Q: The target is the lactose/cellobiose-specific IIA subunit of a Bacillota PTS system.

Target sequence: MEDIETLLMQIISYSGDCKSSCIEALDLFKEEDYSQANSKLESAYNSLLKAKKIHAKLLSESVDSSTMQISLFLVHAEDQMMSAETIITLVRKFLEIIKKEEGKSND

Starting nanobody, numbered sequentially along its chain: QVQLQESGGGLVQAGGSLRLSCAASGSDFSNAVMGWYRQAPGKQREFVAISHLGFTYEAGSVKGRFTISRDNAKNTVYLQMNSLEPEDTAVYYCNVVLGGERYWGQGTQVTVSA

Folding the sequences together gives this model.
Amino acid sequence: MEDIETLLMQIISYSGDCKSSCIEALDLFKEEDYSQANSKLESAYNSLLKAKKIHAKLLSESVDSSTMQISLFLVHAEDQMMSAETIITLVRKFLEIIKKEEGKSND
Amino acid sequence: QVQLQESGGGLVQAGGSLRLSCAASGSDFSNAVMGWYRQAPGKQREFVAISHLGFTYEAGSVKGRFTISRDNAKNTVYLQMNSLEPEDTAVYYCNVVLGGERYWGQGTQVTVSA
């Protein structure tokens, strides 16, 4: 149904959404809106999951000796997805650290 | 509301050049995947090119002749088409993927005469 280029574009788009949502979460956390910051992190995670599901579908379809070729387009999609995973991981850690420091100061 | 406005199509002699434009509005397109597809009469729509965050990729059938570029300040993607051949005759569609959603322009006709 979907051509490979469309699936690659979707992987890239969902990965971008993950990264943008992570940046928004940091901004919300700076404003001390922790509830909305956490909501944005969940949105980021869901976007990354969508990218990963499309990626897994591409990989599983190539197992039938399909002609899935490695192109720079595929490499770019892989790069964007891994970048998104790295960023969400770091942002979650930053927010954990900041929440712990605020807990200490609210003694 | 995402809106796409294409321009730049027309009639040109073989060997000539055209530059297509697609202006996007109604959202933040800084992270959007923007590109071009085309559909020749009686054929399936086929991928032509994409641009994303400085990355560009053109289909093998047009590589070396077509170049995609982008102006993020104007939310506009361009397709420079050089060394045009009659087989490039098609309706060219702007394509944007944003938030996982795919958007299409109305298409612009490119006709290459022998």

A: All structures and binding effects described here are computed predictions rather than measurements.

Q: Taking the starting design as the reference, is the variant with L53Q and F55S a better binder?

A: No, it is predicted to be a far poorer one. In CDR2, the F55 ring lies against the target's L72, F73 and H76. Serine reaches only H76, and the binder's F47 also loses target F73. Position 53 just grazes target Q80 either way, so the missing ring is the likelier cause.

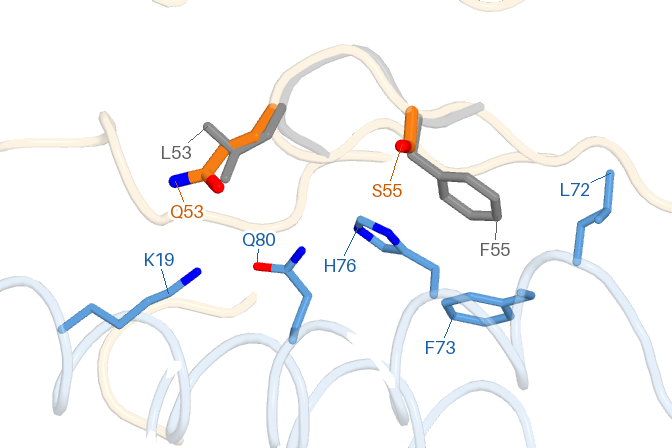
Binder edits L53Q and F55S, with old side chains gray, new ones orange, and target residues including L72, F73, H76 and Q80 blue. Here and below, any dashes link polar atoms that lie close in one sampled model; the description keeps to bonds found in a majority of the models.

Q: Do G99K and R102K make it a weaker binder?

A: Not weaker but stronger, by prediction, and this variant becomes the reference. In CDR3, K102 trades arginine's hydrogen bond to target T6 for a salt bridge with target E2, while still resting against T6. K99 keeps the backbone hydrogen bond to target S13, and the binder's G100 gains one to target Q10. Either edit could be responsible.

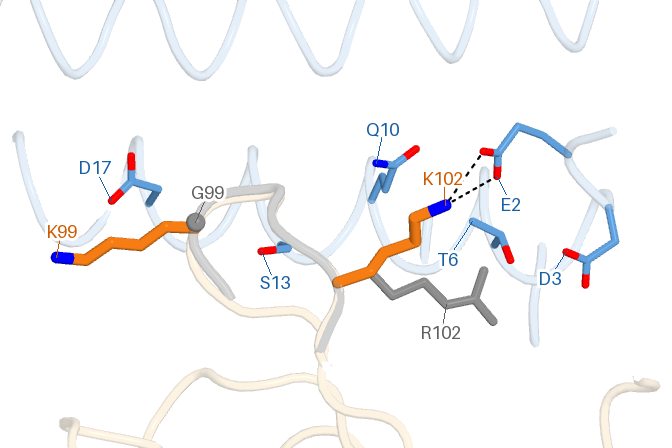
G99K and R102K beside target E2, T6, Q10, S13 and D17.

Q: Does the variant with V33G and G100R hold the target more tightly?

A: Seemingly not; its modelled grip loosens greatly. Glycine in CDR1 gives up valine's packing against target M9 and I12. R100 finds target Y14, a salt bridge with D17 and a hydrogen bond to S47, but forfeits the backbone bonds to target Q10 and S13. The binder's Y37 also loses target D3. The new contacts apparently cannot repay these losses.

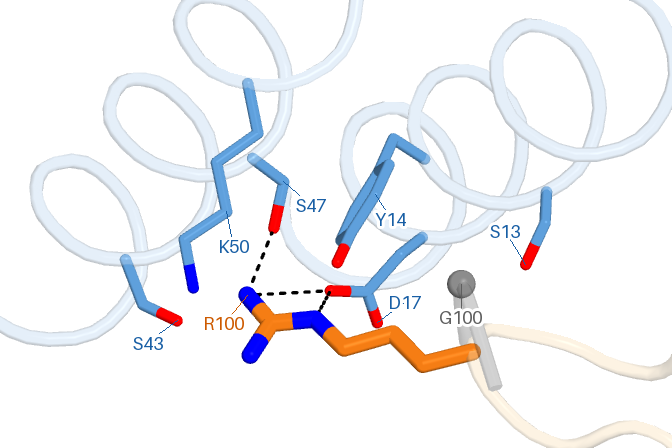
G100R among target S13, Y14, D17 and S47.

Q: Do L53F and F55L reduce the binder's hold?

A: Yes, the predicted hold is reduced. F53 makes no lasting contact where leucine brushed target Q80, while L55 still meets target L72, F73 and H76. So little changes that the contacts hardly explain the result, though a flat ring may fill that patch better than leucine.

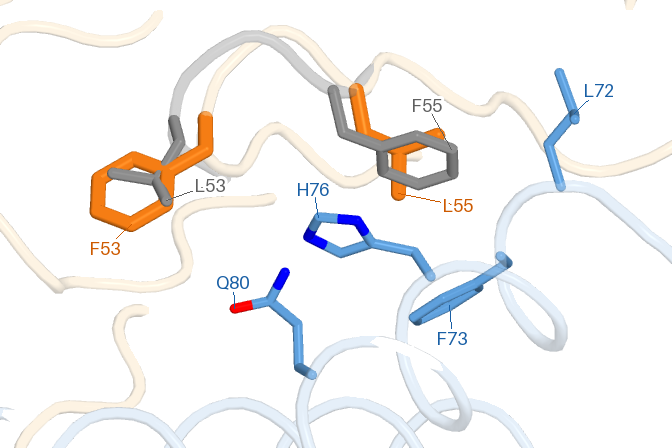
L53F and F55L near target L72, F73, H76 and Q80.

Q: Is the version with F55Q and Y57T a better binder than the reference?

A: No, it is computed to be much poorer. Q55 loses target L72, and T57, also in CDR2, loses target S71. In the binder's framework, Y37 and F47 come away from target M9 and F73 respectively. Smaller polar side chains probably cover this largely hydrophobic surface less well than aromatic rings.

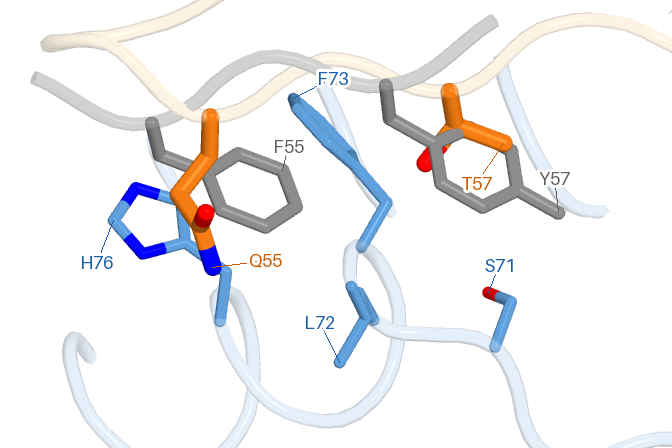
F55Q and Y57T with target S71, L72, F73 and H76.

Q: Does V97D weaken binding?

A: Yes, predicted binding is far weaker. V97 in CDR3 sits against target M9, Q10 and S13. Aspartate hydrogen-bonds to S13 but leaves the others, and the binder's Y37 and H52 lose contacts with target D3 and H76 respectively. Putting a charge where valine met methionine likely costs more than the hydrogen bond returns.

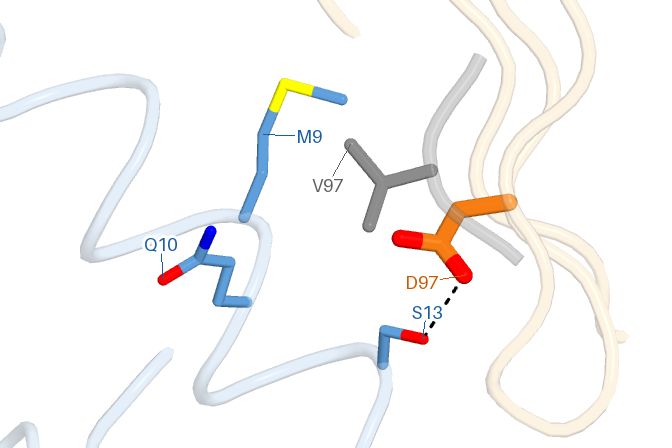
V97D facing target M9, Q10 and S13.

Q: Does the N95I variant grip more tightly?

A: Seemingly yes; its predicted grip is tighter, and it becomes the reference. Asparagine at this CDR3 position only skims target M9, whereas isoleucine packs against it, and the binder's F47 now reaches M9 too. This lone edit plausibly helps by enclosing the methionine in a more hydrophobic pocket.

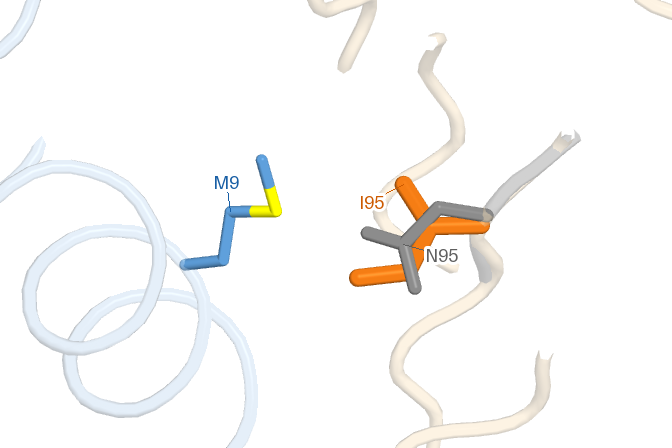
N95I next to target M9.

Q: Does L98I reduce the hold on the target?

A: No, the computed hold is about the same, so the reference keeps L98. Either side chain at this CDR3 position makes only glancing contact with target S13, which may be why the swap matters little. The binder's V33 gains packing against S13 without evident benefit.

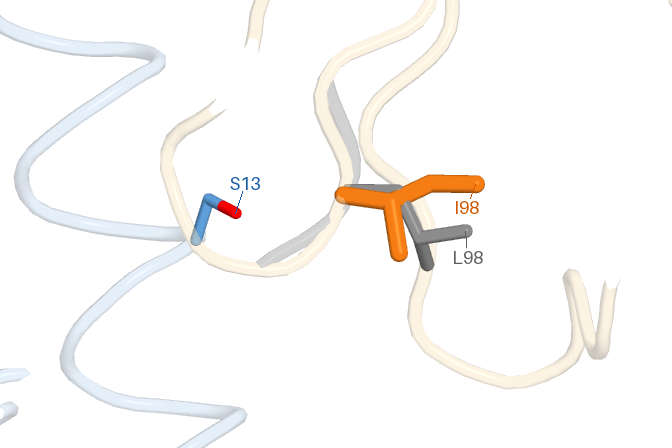
L98I near target S13.

Q: Do F55L and Y57R give a better binder?

A: No, a poorer one is predicted. L55 retains phenylalanine's partners, and R57 adds a salt bridge to target E5 while staying against target S71 and F73. However, the binder's F47 loses target M9 and F73, suggesting that the added charge pair does not make up for disturbed hydrophobic packing.

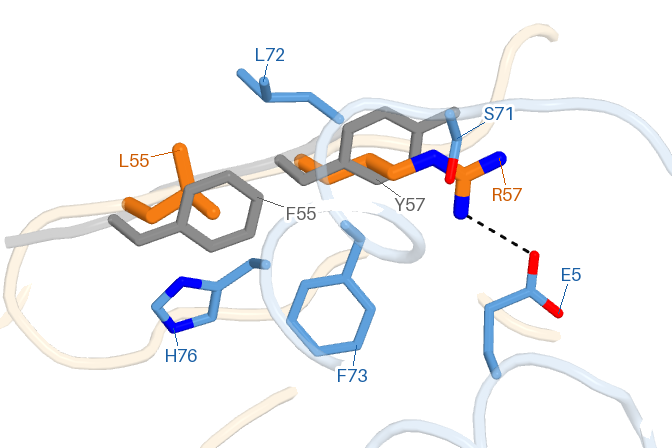
F55L and Y57R beside target E5, S71, L72, F73 and H76.

Q: Do Y57F and G100A make the binder weaker?

A: Yes, weaker in the prediction. F57 keeps target S71 and F73 and adds L72. A100 touches target Y14 and retains the backbone bond to S13, but loses the one to Q10. The binder's V97 also slips off target Q10 and S13, and its F47 off target M9. The CDR3 edit looks the likelier cause, though this pair cannot establish that.

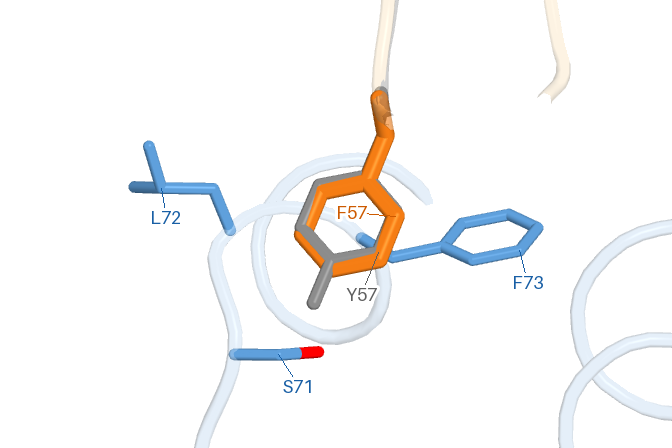
Y57F with target S71, L72 and F73.

Q: Does the variant with G100N and K102H hold on more tightly?

A: Seemingly not; its computed grip is much looser. N100 exchanges the backbone bond to target Q10 for contact with target Y14. H102 lies against Q10, abandoning lysine's salt bridge with target E2 and its packing against T6. The binder's F47 and V97 also lose target M9, so the disturbance extends beyond the edited positions.

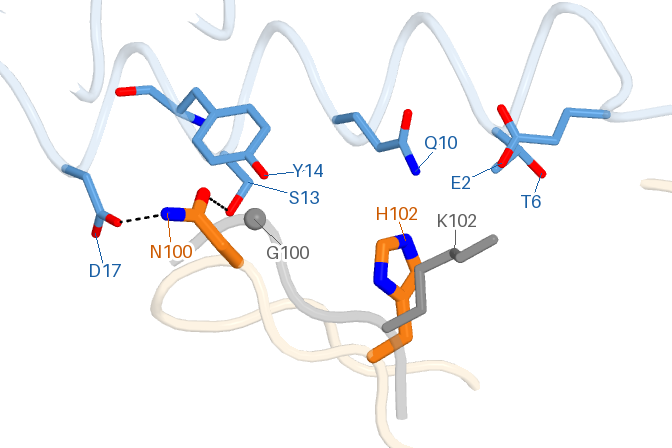
G100N and K102H among target E2, T6, Q10, S13 and Y14.

Q: Do I50V and K99H lessen the hold?

A: No, the predicted hold becomes firmer, and both edits enter the reference. V50 in CDR2 meets target M9 and F73 just as isoleucine did. H99 keeps lysine's backbone bond to target S13 and its packing against D17, and adds a hydrogen bond to D17. That bond may explain the gain, despite the binder's V97 losing S13, but neither edit is tested alone.

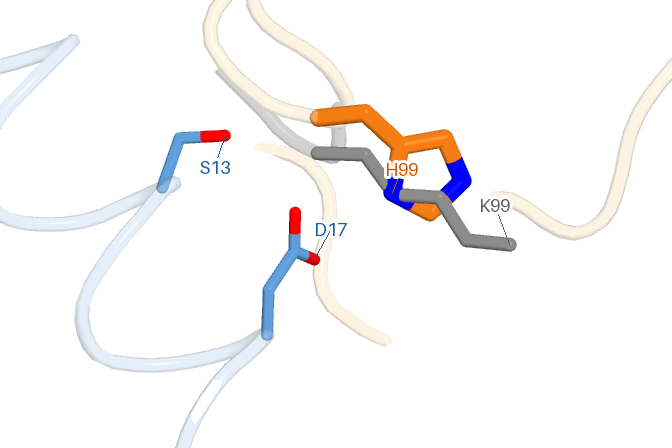
K99H beside target S13 and D17.

Q: Is the variant with only G100N a better binder?

A: No, it is modelled as poorer. Asparagine rests against target Y14, but glycine's backbone bonds to target Q10 and S13 disappear, as does the one from the binder's H99 to S13. Glycine probably allows a loop shape or close approach to this helix that a side chain hinders.

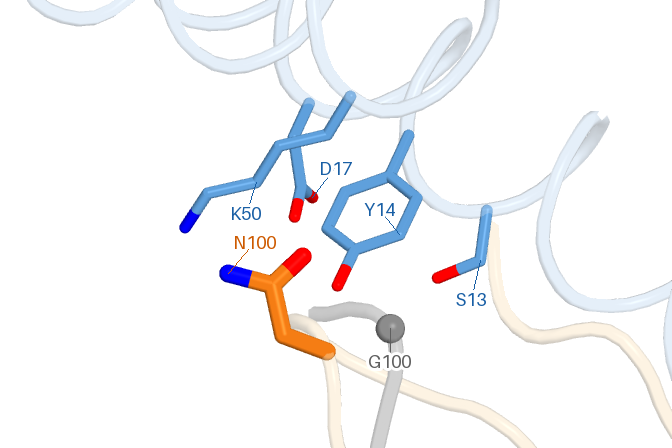
G100N near target S13, Y14 and D17.

Q: Do Y57E and V97Y weaken binding?

A: Yes, weaker binding is expected. Y97 extends valine's contacts with target M9 and Q10 to T6 and S13, but the binder's G100 loses its backbone bond to Q10. E57 scarcely reaches target S71, L72 and F73, which tyrosine covered. Lost packing at 57, extra bulk at 97 or both could be to blame.

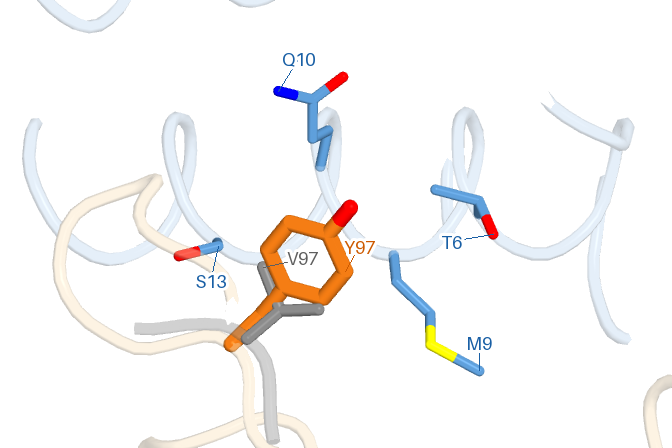
V97Y facing target T6, M9, Q10 and S13.

Q: Does the variant with Y57F and K102Q cling more tightly?

A: Seemingly not; its predicted grip stays similar, and the reference stands. F57 covers target S71, L72 and F73 as tyrosine does, so the hydroxyl appears dispensable. Q102 stays against target T6 and replaces the salt bridge to E2 with a hydrogen bond. This also strengthens the suspicion that G100A caused the loss when paired with Y57F.

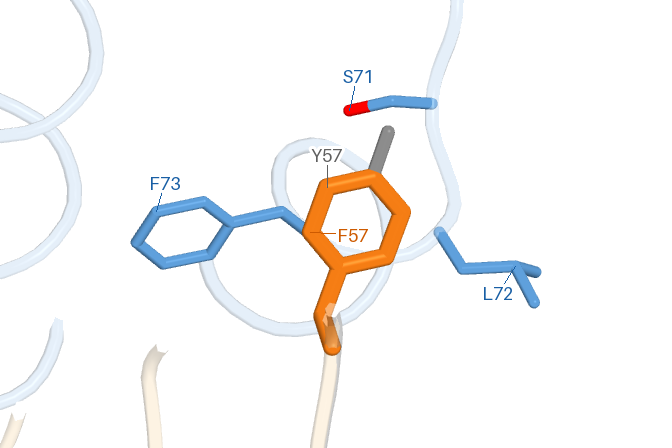
Y57F alongside target S71, L72 and F73.

Q: Do F55S and V97H reduce the hold?

A: Yes, the modelled hold falls sharply. S55 again keeps target H76 but loses L72 and F73, while H97 keeps target M9 but loses Q10. The binder's F47 and Y57 part from F73 and L72 respectively, hinting that the F55 ring also supports its neighbours' packing.

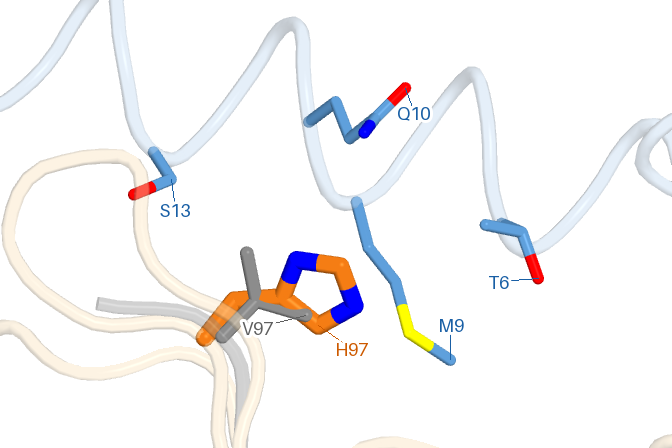
V97H with target T6, M9, Q10 and S13.

Q: Is the version with F55L and G100N better than the reference?

A: No, it is predicted to bind less well. Leucine preserves contact with target L72, F73 and H76, while N100 again trades the backbone bonds to target Q10 and S13 for contact with Y14. Since G100N is unfavorable alone, leucine's share is unclear.

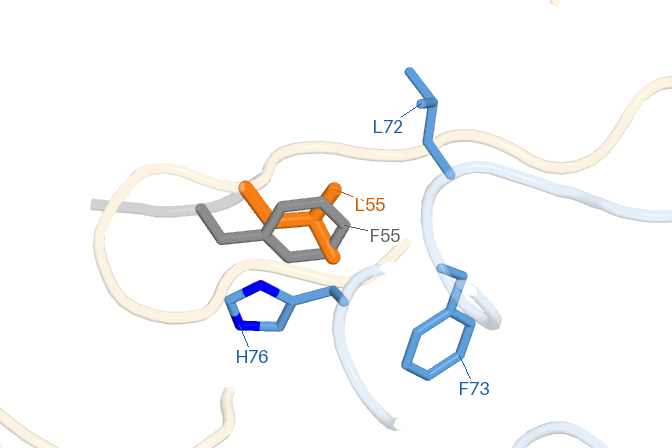
F55L against target L72, F73 and H76.

Q: Do F55G and G100N make a weaker binder?

A: Yes, far weaker by prediction. G55 has no stable contact with the target, and the binder's F47 loses target F73. N100 lacks the backbone bond to target Q10, although here it keeps the one to S13, touches Y14 and hydrogen-bonds to D17. The drop exceeds that of G100N alone, pointing to the removed ring.

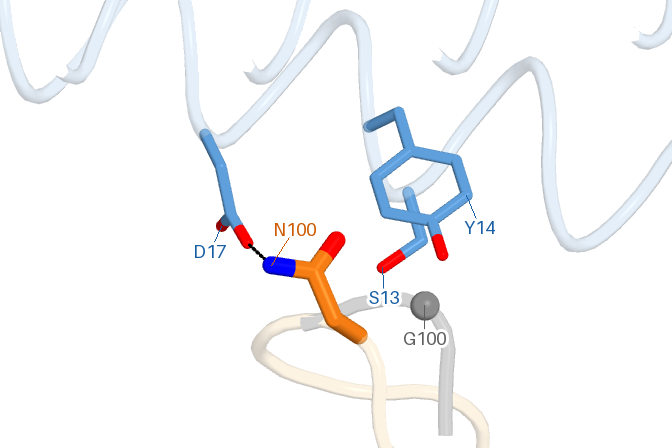
G100N beside target S13, Y14 and D17.

Q: Does the variant with H99R and G100A hold more tightly?

A: Seemingly not; its computed grip loosens. R99 keeps the backbone bond to target S13 and still lies against D17, but lacks histidine's hydrogen bond to it and forms no salt bridge. A100 gains target Y14 while losing the backbone bond to Q10, which the binder's V97 also leaves. Either edit may contribute.

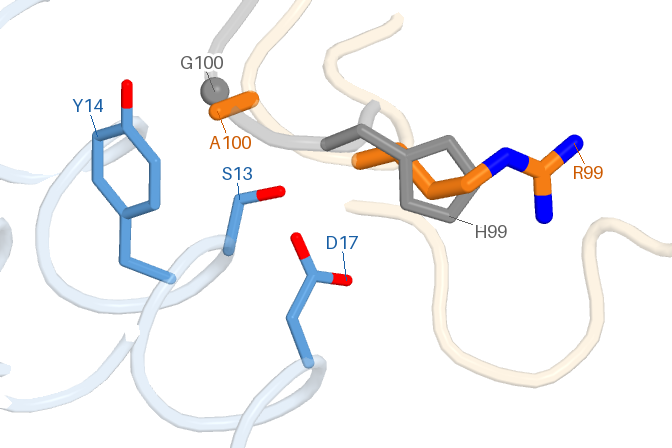
H99R and G100A near target S13, Y14 and D17.

Q: Which design is best overall?

A: The one carrying I50V, N95I, G99H (by way of lysine) and R102K. It is predicted to bind far better than the start, with a confidently modelled interface.

Final sequence: QVQLQESGGGLVQAGGSLRLSCAASGSDFSNAVMGWYRQAPGKQREFVAVSHLGFTYEAGSVKGRFTISRDNAKNTVYLQMNSLEPEDTAVYYCIVVLHGEKYWGQGTQVTVSA

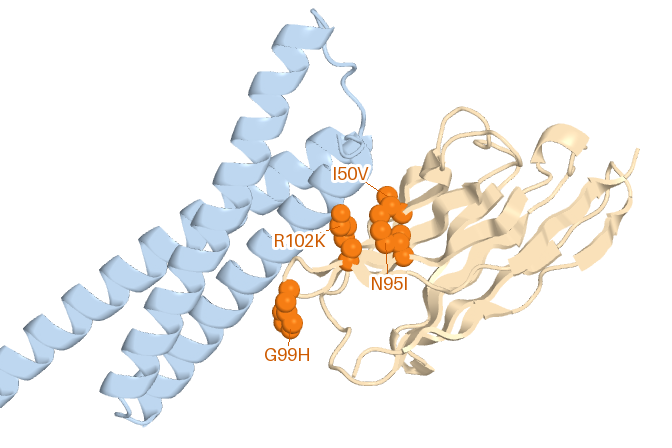
The whole final complex, with the target pale blue, the binder pale orange and side chains that differ from the start as orange spheres.

Q: What does this target want from a binder?

A: The predictions favor hydrophobic cover for target M9, supplied by the binder's V33, F47, V50, I95 and V97. Over target L72, F73 and H76, they favor phenylalanine at binder position 55, with tyrosine or phenylalanine beside it at 57. The binder's unedited Y37 and H52 add hydrogen bonds and packing.

In CDR3, they favor glycine at 100 for backbone bonds to target Q10 and S13, histidine at 99 facing target D17, and a long polar side chain at 102, lysine or apparently glutamine, that reaches target E2.

They disfavor small or polar residues at 55, aspartate at 97 and every replacement tried at 100, although many of these appear only in paired edits. No variant that gains a salt bridge while giving up packing on target M9 is predicted to bind better.